User: What chemical problem does this site on a Toprim domain-containing protein from Acidobacteriota pose? I have the target and a 65-residue minibinder.

Target: MKEKDGCGPGAPLHHVDPSSRSAGTVLVTEGALKAATAQRLLPDRYVVGNSGVATSHREIIETARGKALEIAFDNDSFTNPHVARALAALLRSRSADQRSFAYDHAVTILSWDRSVKGLDEALLSSRKLSSLTVAEWLNDLTTECREQVNRQLSPL

Starting binder: SRRERRRRRYREALRRLRRLIEEKGASRDEASKFEVQLRAAFVFADDDDELDRAVDELLEEVRRR

Expert: The site mixes greasy and charged groups, so a binder must cover hydrocarbon while accommodating nearby charges. The binder's second helix lies against target Leu91, Val134, Leu138 and Leu153, among target Arg99, Asp104 and Arg146. All structures and binding effects here are computed, not measured. Each mutant carries substitutions in the binder and is compared with the reference, the best design so far.

User: Does Gln37Glu/Phe42His gain or lose affinity?

Expert: It loses predicted affinity. In the starting binder, Gln37 hydrogen-bonds to target Asn139 and the Ala135 backbone, while Phe42 rests on target Pro155. Glutamate cannot donate hydrogen bonds as glutamine does, and histidine is more polar than phenylalanine. Either could matter, but the mutant has no reliable modelled position to inspect.

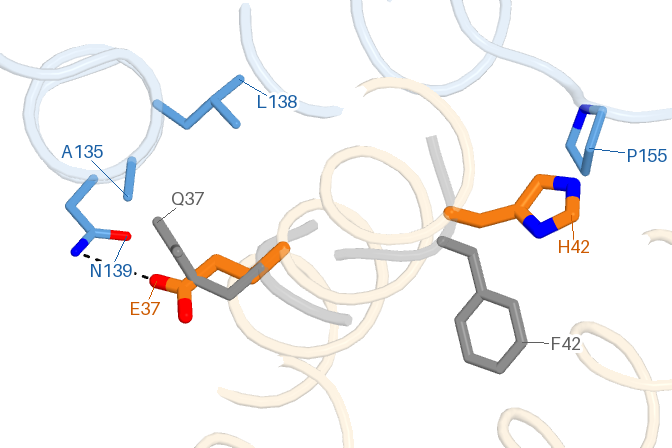
Gln37Glu/Phe42His near target Ala135, Leu138, Asn139 and Pro155, with old side chains gray, new ones orange and target residues blue. These views use one predicted model apiece and draw its polar contacts as dashes; a bond that most other predictions lack is treated as absent in the text.

User: Does Asp47Ser raise, lower or preserve binding?

Expert: It preserves predicted binding. Neither side chain at this loop position keeps a contact with the target, so the starting design remains the reference.

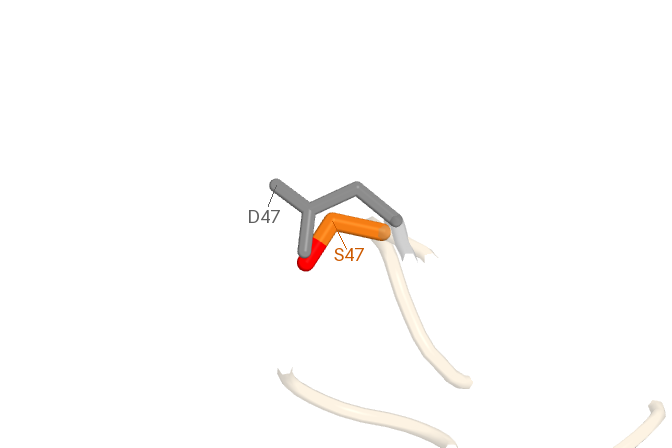
Asp47Ser, with no target residue close enough to draw.

User: Verdict on Val36Phe?

Expert: Beneficial, by prediction. Binder Val36, in the second helix, meets target Leu138, Arg146 and Asn150. Phenylalanine keeps those and reaches Val149, probably filling the hydrophobic hollow better. Binder Phe44 also gains target Leu138, and binder Tyr10 gains target Leu156. The improvement comes despite losing binder Asp29's salt bridge to target Arg146 and Gln37's contacts with target Ala135. This mutant becomes the reference.

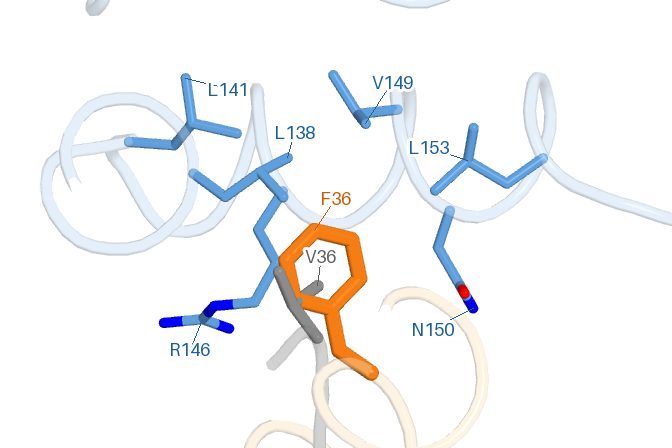
Val36Phe among target Leu138, Arg146, Val149 and Asn150.

User: Is affinity gained or lost with Phe36Val/Phe42Asn?

Expert: Lost, in the prediction, and the binder's placement becomes uncertain. Returning to valine undoes the previous gain, while asparagine replaces a ring now lying on target Leu156. Both remove hydrophobic surface, though the asparagine's share is unresolved.

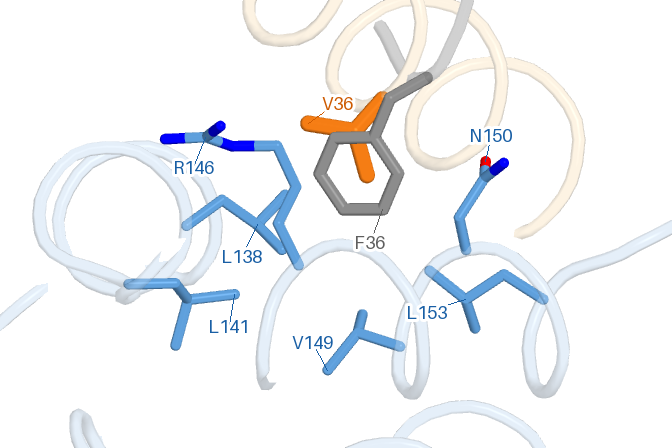
Phe36Val beside target Leu138, Arg146, Val149 and Asn150.

User: What does Ala45Ser/Asp46Pro do to binding?

Expert: It raises predicted binding. Both positions lie in the loop after the second helix. Position 45 only grazes target Arg99, before and after. Binder Asp46 sits near the similarly negative target Asp104, whereas proline is uncharged and brushes target Arg99. Relieved repulsion or a stiffer loop could explain the gain, but neither substitution is isolated. Both enter the reference.

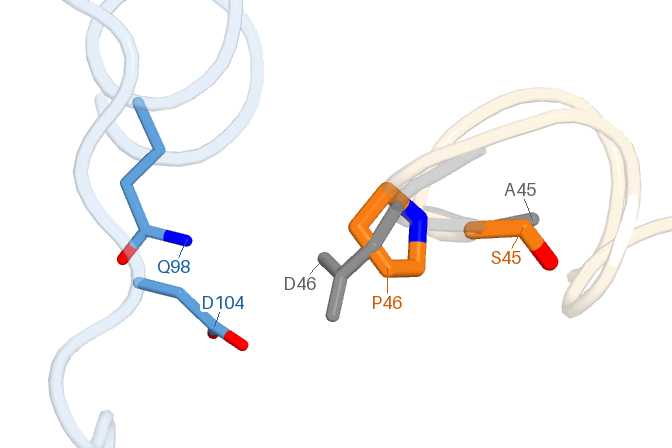
Ala45Ser/Asp46Pro near target Gln98 and Asp104.

User: How do you judge Arg3Glu/Arg39Glu/Val43Leu/Pro46Lys?

Expert: Strongly detrimental in the model, with no dependable bound arrangement. Binder Arg39 hydrogen-bonds to target Asn150 and Ser154 and leans on Leu153. Binder Val43 fits against target Arg92 and Leu153, its backbone bonding to Ser95 and Arg99. Reversing the charge at 39 or enlarging 43 seems likelier to hurt than changing the lightly touching Arg3 and Pro46, but the effects are entangled.

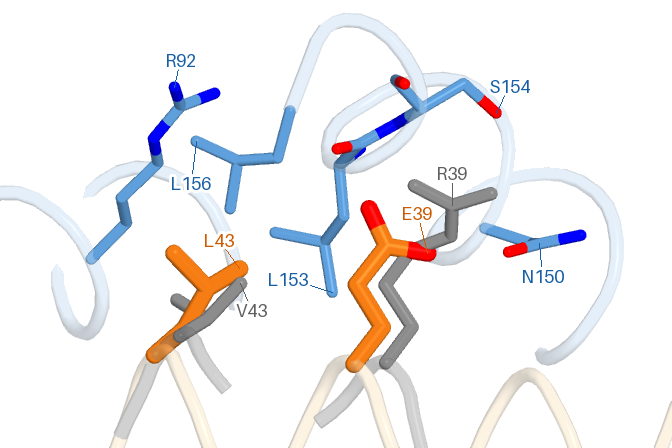
Arg39Glu/Val43Leu near target Arg92, Asn150, Leu153 and Ser154.

User: Does Lys33Glu/Gln37Ser/Ala40Val/Phe42Met gain affinity or lose it?

Expert: It loses a great deal of predicted affinity and has no convincing placement. These second-helix substitutions alter Lys33's packing on target Arg146, Gln37's hydrogen bond to target Asn139 and Phe42's contact with target Leu156. Valine also adds bulk where Ala40 just reaches target Leu138 and Leu153. No single cause can be assigned.

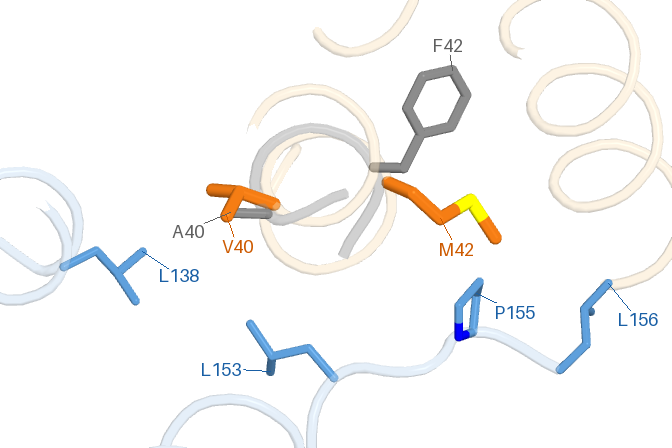
Ala40Val/Phe42Met beside target Leu138, Leu153, Pro155 and Leu156.

User: Is binding raised, lowered or preserved by Arg28Lys?

Expert: Preserved, as modelled. This second-helix position keeps its positive charge, and neither side chain consistently meets the target. The reference keeps arginine.

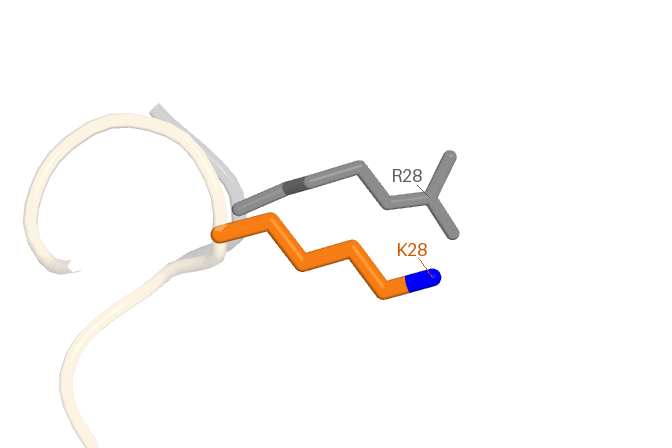
Arg28Lys, with no target residue near enough to show.

User: Your verdict on Arg3Gln/Arg39Ala?

Expert: Predicted to be very detrimental, leaving the binding position uncertain. Binder Arg3, in the first helix, merely skims target Leu156. Alanine at 39 can supply neither arginine's hydrogen bonds to target Asn150 and Ser154 nor its long stem against Leu153, making it the likelier cause.

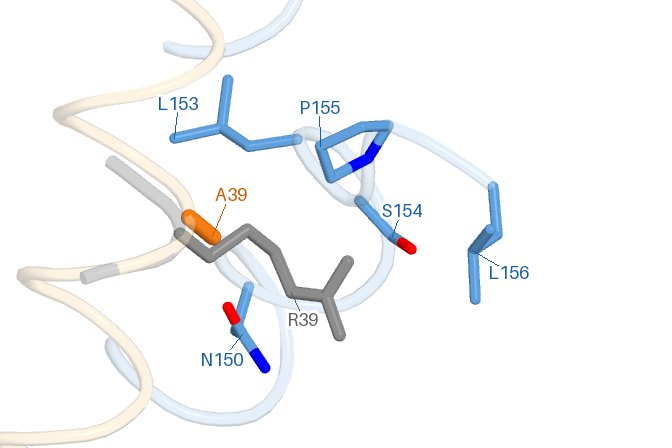
Arg39Ala near target Asn150, Leu153 and Ser154.

User: Would Lys33Gln/Phe36Gln gain or lose affinity?

Expert: It is expected to lose affinity. Binder position 33 slips to a faint touch on target Arg146. Binder Gln36 forms hydrogen bonds to target Arg146 and Asn150 but misses Val149. Binder Phe42 and Phe44 also lose target Leu156 and Leu138, respectively, and Arg39's bond to target Asn150 shifts to its backbone. The new polar contacts apparently fail to repay the lost packing.

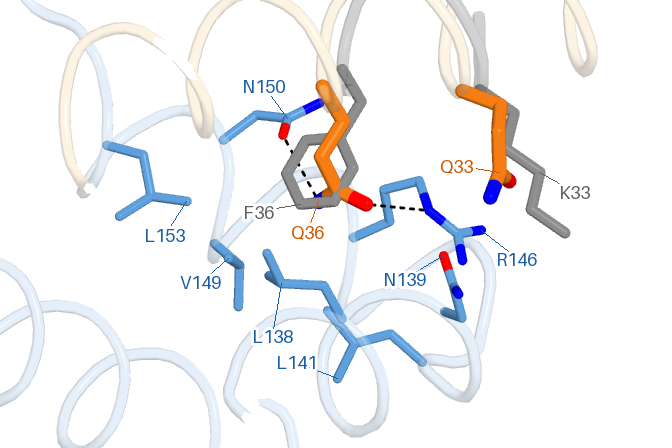
Lys33Gln/Phe36Gln near target Leu138, Arg146, Val149 and Asn150.

User: Which way does Tyr10Lys move binding?

Expert: It sharply lowers predicted binding, and no trustworthy complex emerges. Binder Tyr10 reaches from the first helix to target Leu156, the chain's last residue. A flexible, charged lysine may cover that leucine less well than a flat ring.

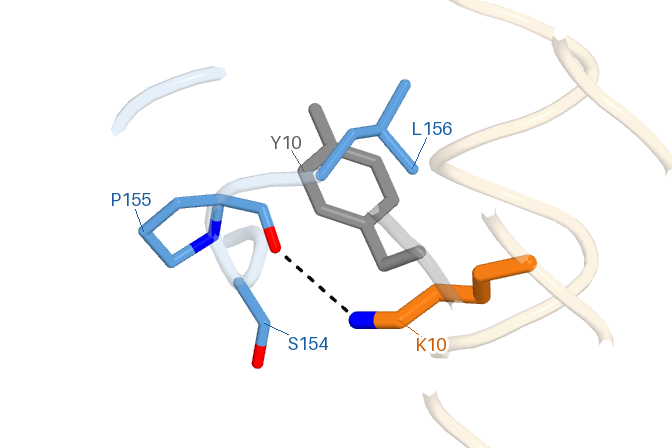
Tyr10Lys near target Ser154, Pro155 and Leu156.

User: And the verdict on Arg3Glu alone?

Expert: Neutral, by prediction, so the reference stands. Arginine grazes target Leu156, and glutamate grazes target Arg99 instead. Tolerance of this charge reversal suggests that the earlier losses involving position 3 come from the accompanying substitutions.

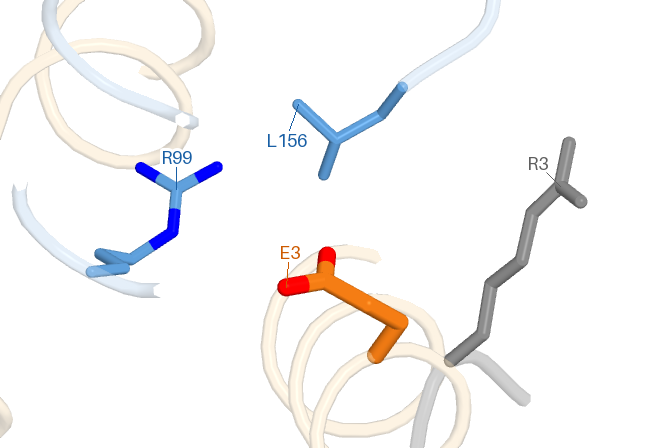
Arg3Glu near target Arg99 and Leu156.

User: Does affinity rise or fall with Phe44Trp?

Expert: Predicted affinity falls steeply, and the binder finds no clear seat. Binder Phe44, at the end of the second helix, nestles among target Leu91, Val134, Leu138 and Leu153. Tryptophan's double ring is probably too large for that pocket.

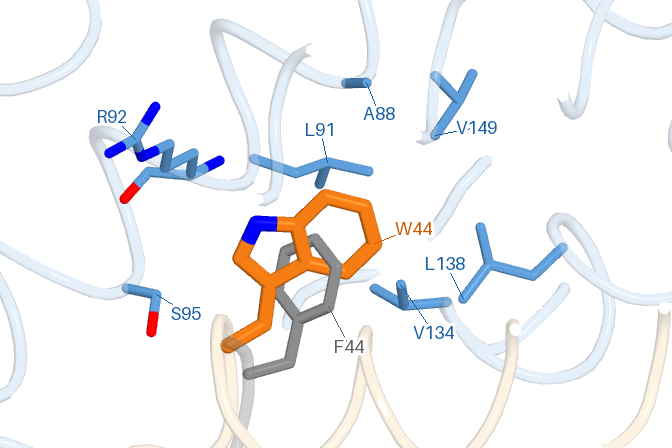
Phe44Trp among target Leu91, Arg92, Val134 and Leu138.

User: Does Arg7Leu raise, lower or preserve binding?

Expert: It preserves computed binding. This first-helix arginine lightly touches target Pro155 and Leu156, and leucine lightly touches only Leu156. Such marginal contact seems to make little difference, and the reference is unchanged.

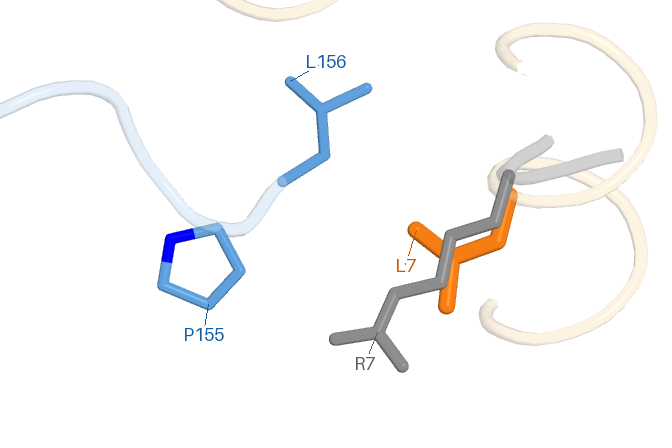
Arg7Leu beside target Pro155 and Leu156.

User: Verdict on Phe36Met/Ser45Arg?

Expert: Heavily detrimental, as predicted. Methionine keeps target Leu138, Arg146 and Asn150 but misses Val149, while binder Arg45 loses serine's slight contact with target Arg99. Binder Val43 leaves target Arg92 and binder Phe44 leaves target Leu138, although Asp29's salt bridge to target Arg146 returns. Looser packing may contribute, but the contacts don't fully explain so large a drop.

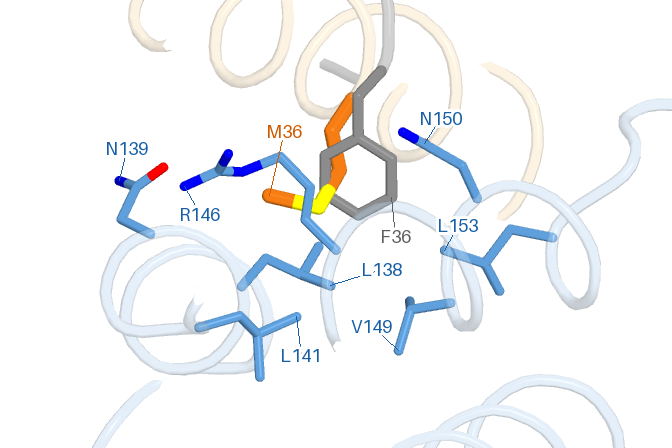
Phe36Met among target Leu138, Arg146, Val149 and Asn150.

User: Gain or loss for Phe36Leu/Ala40Leu/Val43Leu/Ser45Tyr?

Expert: A large predicted loss of affinity, without a credible placement. Leucine removes the ring that reaches target Val149, while the other substitutions add bulk near target Leu138, Leu153 and Arg99. Crowding is plausible, though no individual substitution can be blamed.

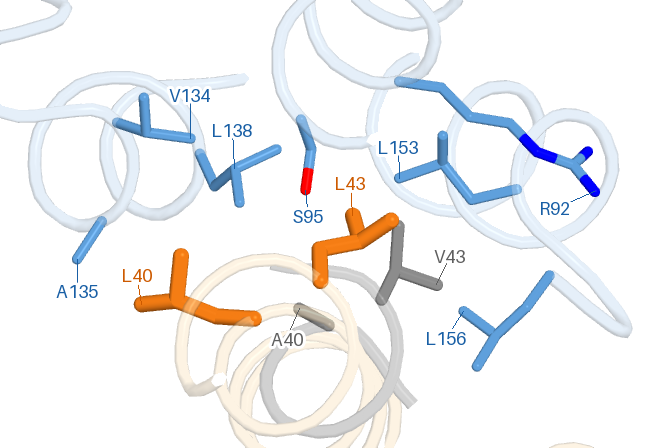
Ala40Leu/Val43Leu near target Arg92, Ser95, Leu138 and Leu153.

User: How does binding respond to Phe36Trp?

Expert: The model lowers it greatly and cannot place the binder with confidence. Phenylalanine already spans target Leu138, Arg146, Val149 and Asn150. Tryptophan presumably overfills the hollow that valine underfills.

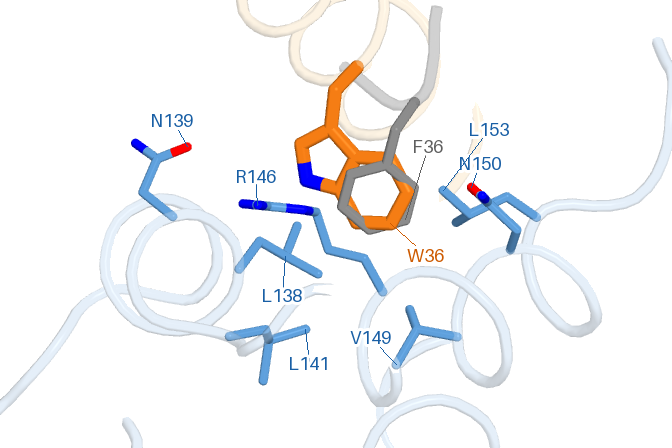
Phe36Trp among target Leu138, Arg146, Val149 and Asn150.

User: What is the verdict on Tyr10Lys/Arg16Glu/Phe36Val/Val43Ile?

Expert: Detrimental, in the prediction. Binder Lys10 still meets target Leu156, Ile43 keeps valine's contacts, and position 16 stays clear of the target. Binder Val36 misses target Val149, Phe44 loses target Leu138 and Leu153, and Arg39 loses a bond to target Asn150. New contacts from binder Arg28 and Asp29 to target Thr143, and from Arg28 to target Glu147, apparently cannot compensate. Why this mutant suffers less than Tyr10Lys alone is unclear.

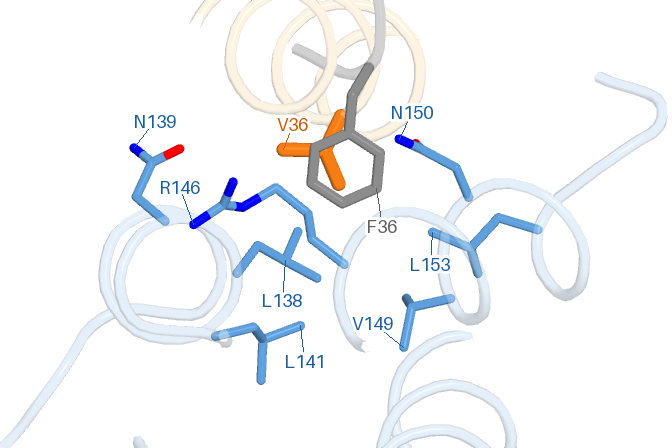
Phe36Val near target Leu138, Arg146, Val149 and Asn150.

User: Does Arg7Leu/Tyr10His/Asp47Ser/Glu50Lys gain or lose affinity?

Expert: It gains predicted affinity and becomes the reference. Binder Leu7 now rests on target Leu156, and His10 keeps a ring there. Ser47 remains free of the target. In the third helix, Lys50 forms a salt bridge with target Asp104, where glutamate makes no lasting contact. Binder Phe44 gains target Arg92, Ser45's backbone bonds to target Arg99, and Pro46 meets target Gln98, while Arg39 loses its bond to target Asn150. Arg7Leu and Asp47Ser are each neutral alone, which points toward Lys50 or His10, though the substitutions may cooperate.

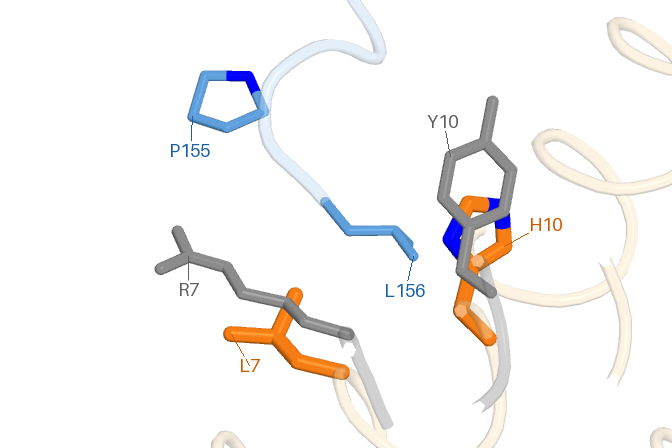
Arg7Leu/Tyr10His beside target Pro155 and Leu156.

User: Which design is best overall?

Expert: That mutant, which carries Arg7Leu/Tyr10His/Val36Phe/Ala45Ser/Asp46Pro/Asp47Ser/Glu50Lys relative to the start. It is predicted to bind far better, with a confidently modelled interface.

Final binder: SRRERRLRRHREALRRLRRLIEEKGASRDEASKFEFQLRAAFVFSPSDDKLDRAVDELLEEVRRR

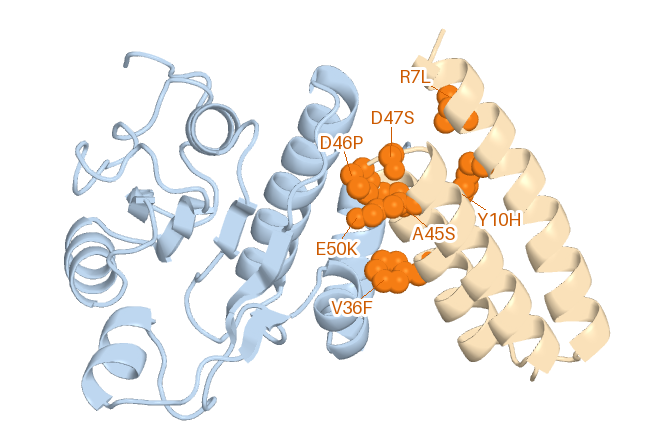
The whole final complex, with the target pale blue, the binder pale orange and side chains that differ from the start as orange spheres.

User: What does this target want from a binder?

Expert: The predictions favor closely fitted hydrophobic groups on the binder's second helix. Phe36 reaches target Leu138 and Val149, and Phe44 sits among target Leu91, Val134, Leu138 and Leu153. Tryptophan fares badly at both positions, and every mutant with a smaller or polar residue at 36 trails phenylalanine.

Around that core, they favor Arg39 for hydrogen bonding and packing at target Leu153, and Val43 against target Arg92 and Leu153, though that evidence comes from combined substitutions. Target Leu156 is covered by binder Leu7, Phe42 and a ring at 10, where lysine is best avoided. Near target Asp104, the favored designs shed negative charge, with proline at 46 and a salt-bridging lysine at 50. Binder positions 3, 28 and 47 tolerate the substitutions tried alone. Avoid trading central packing for extra polar contacts, which does not pay in these predictions.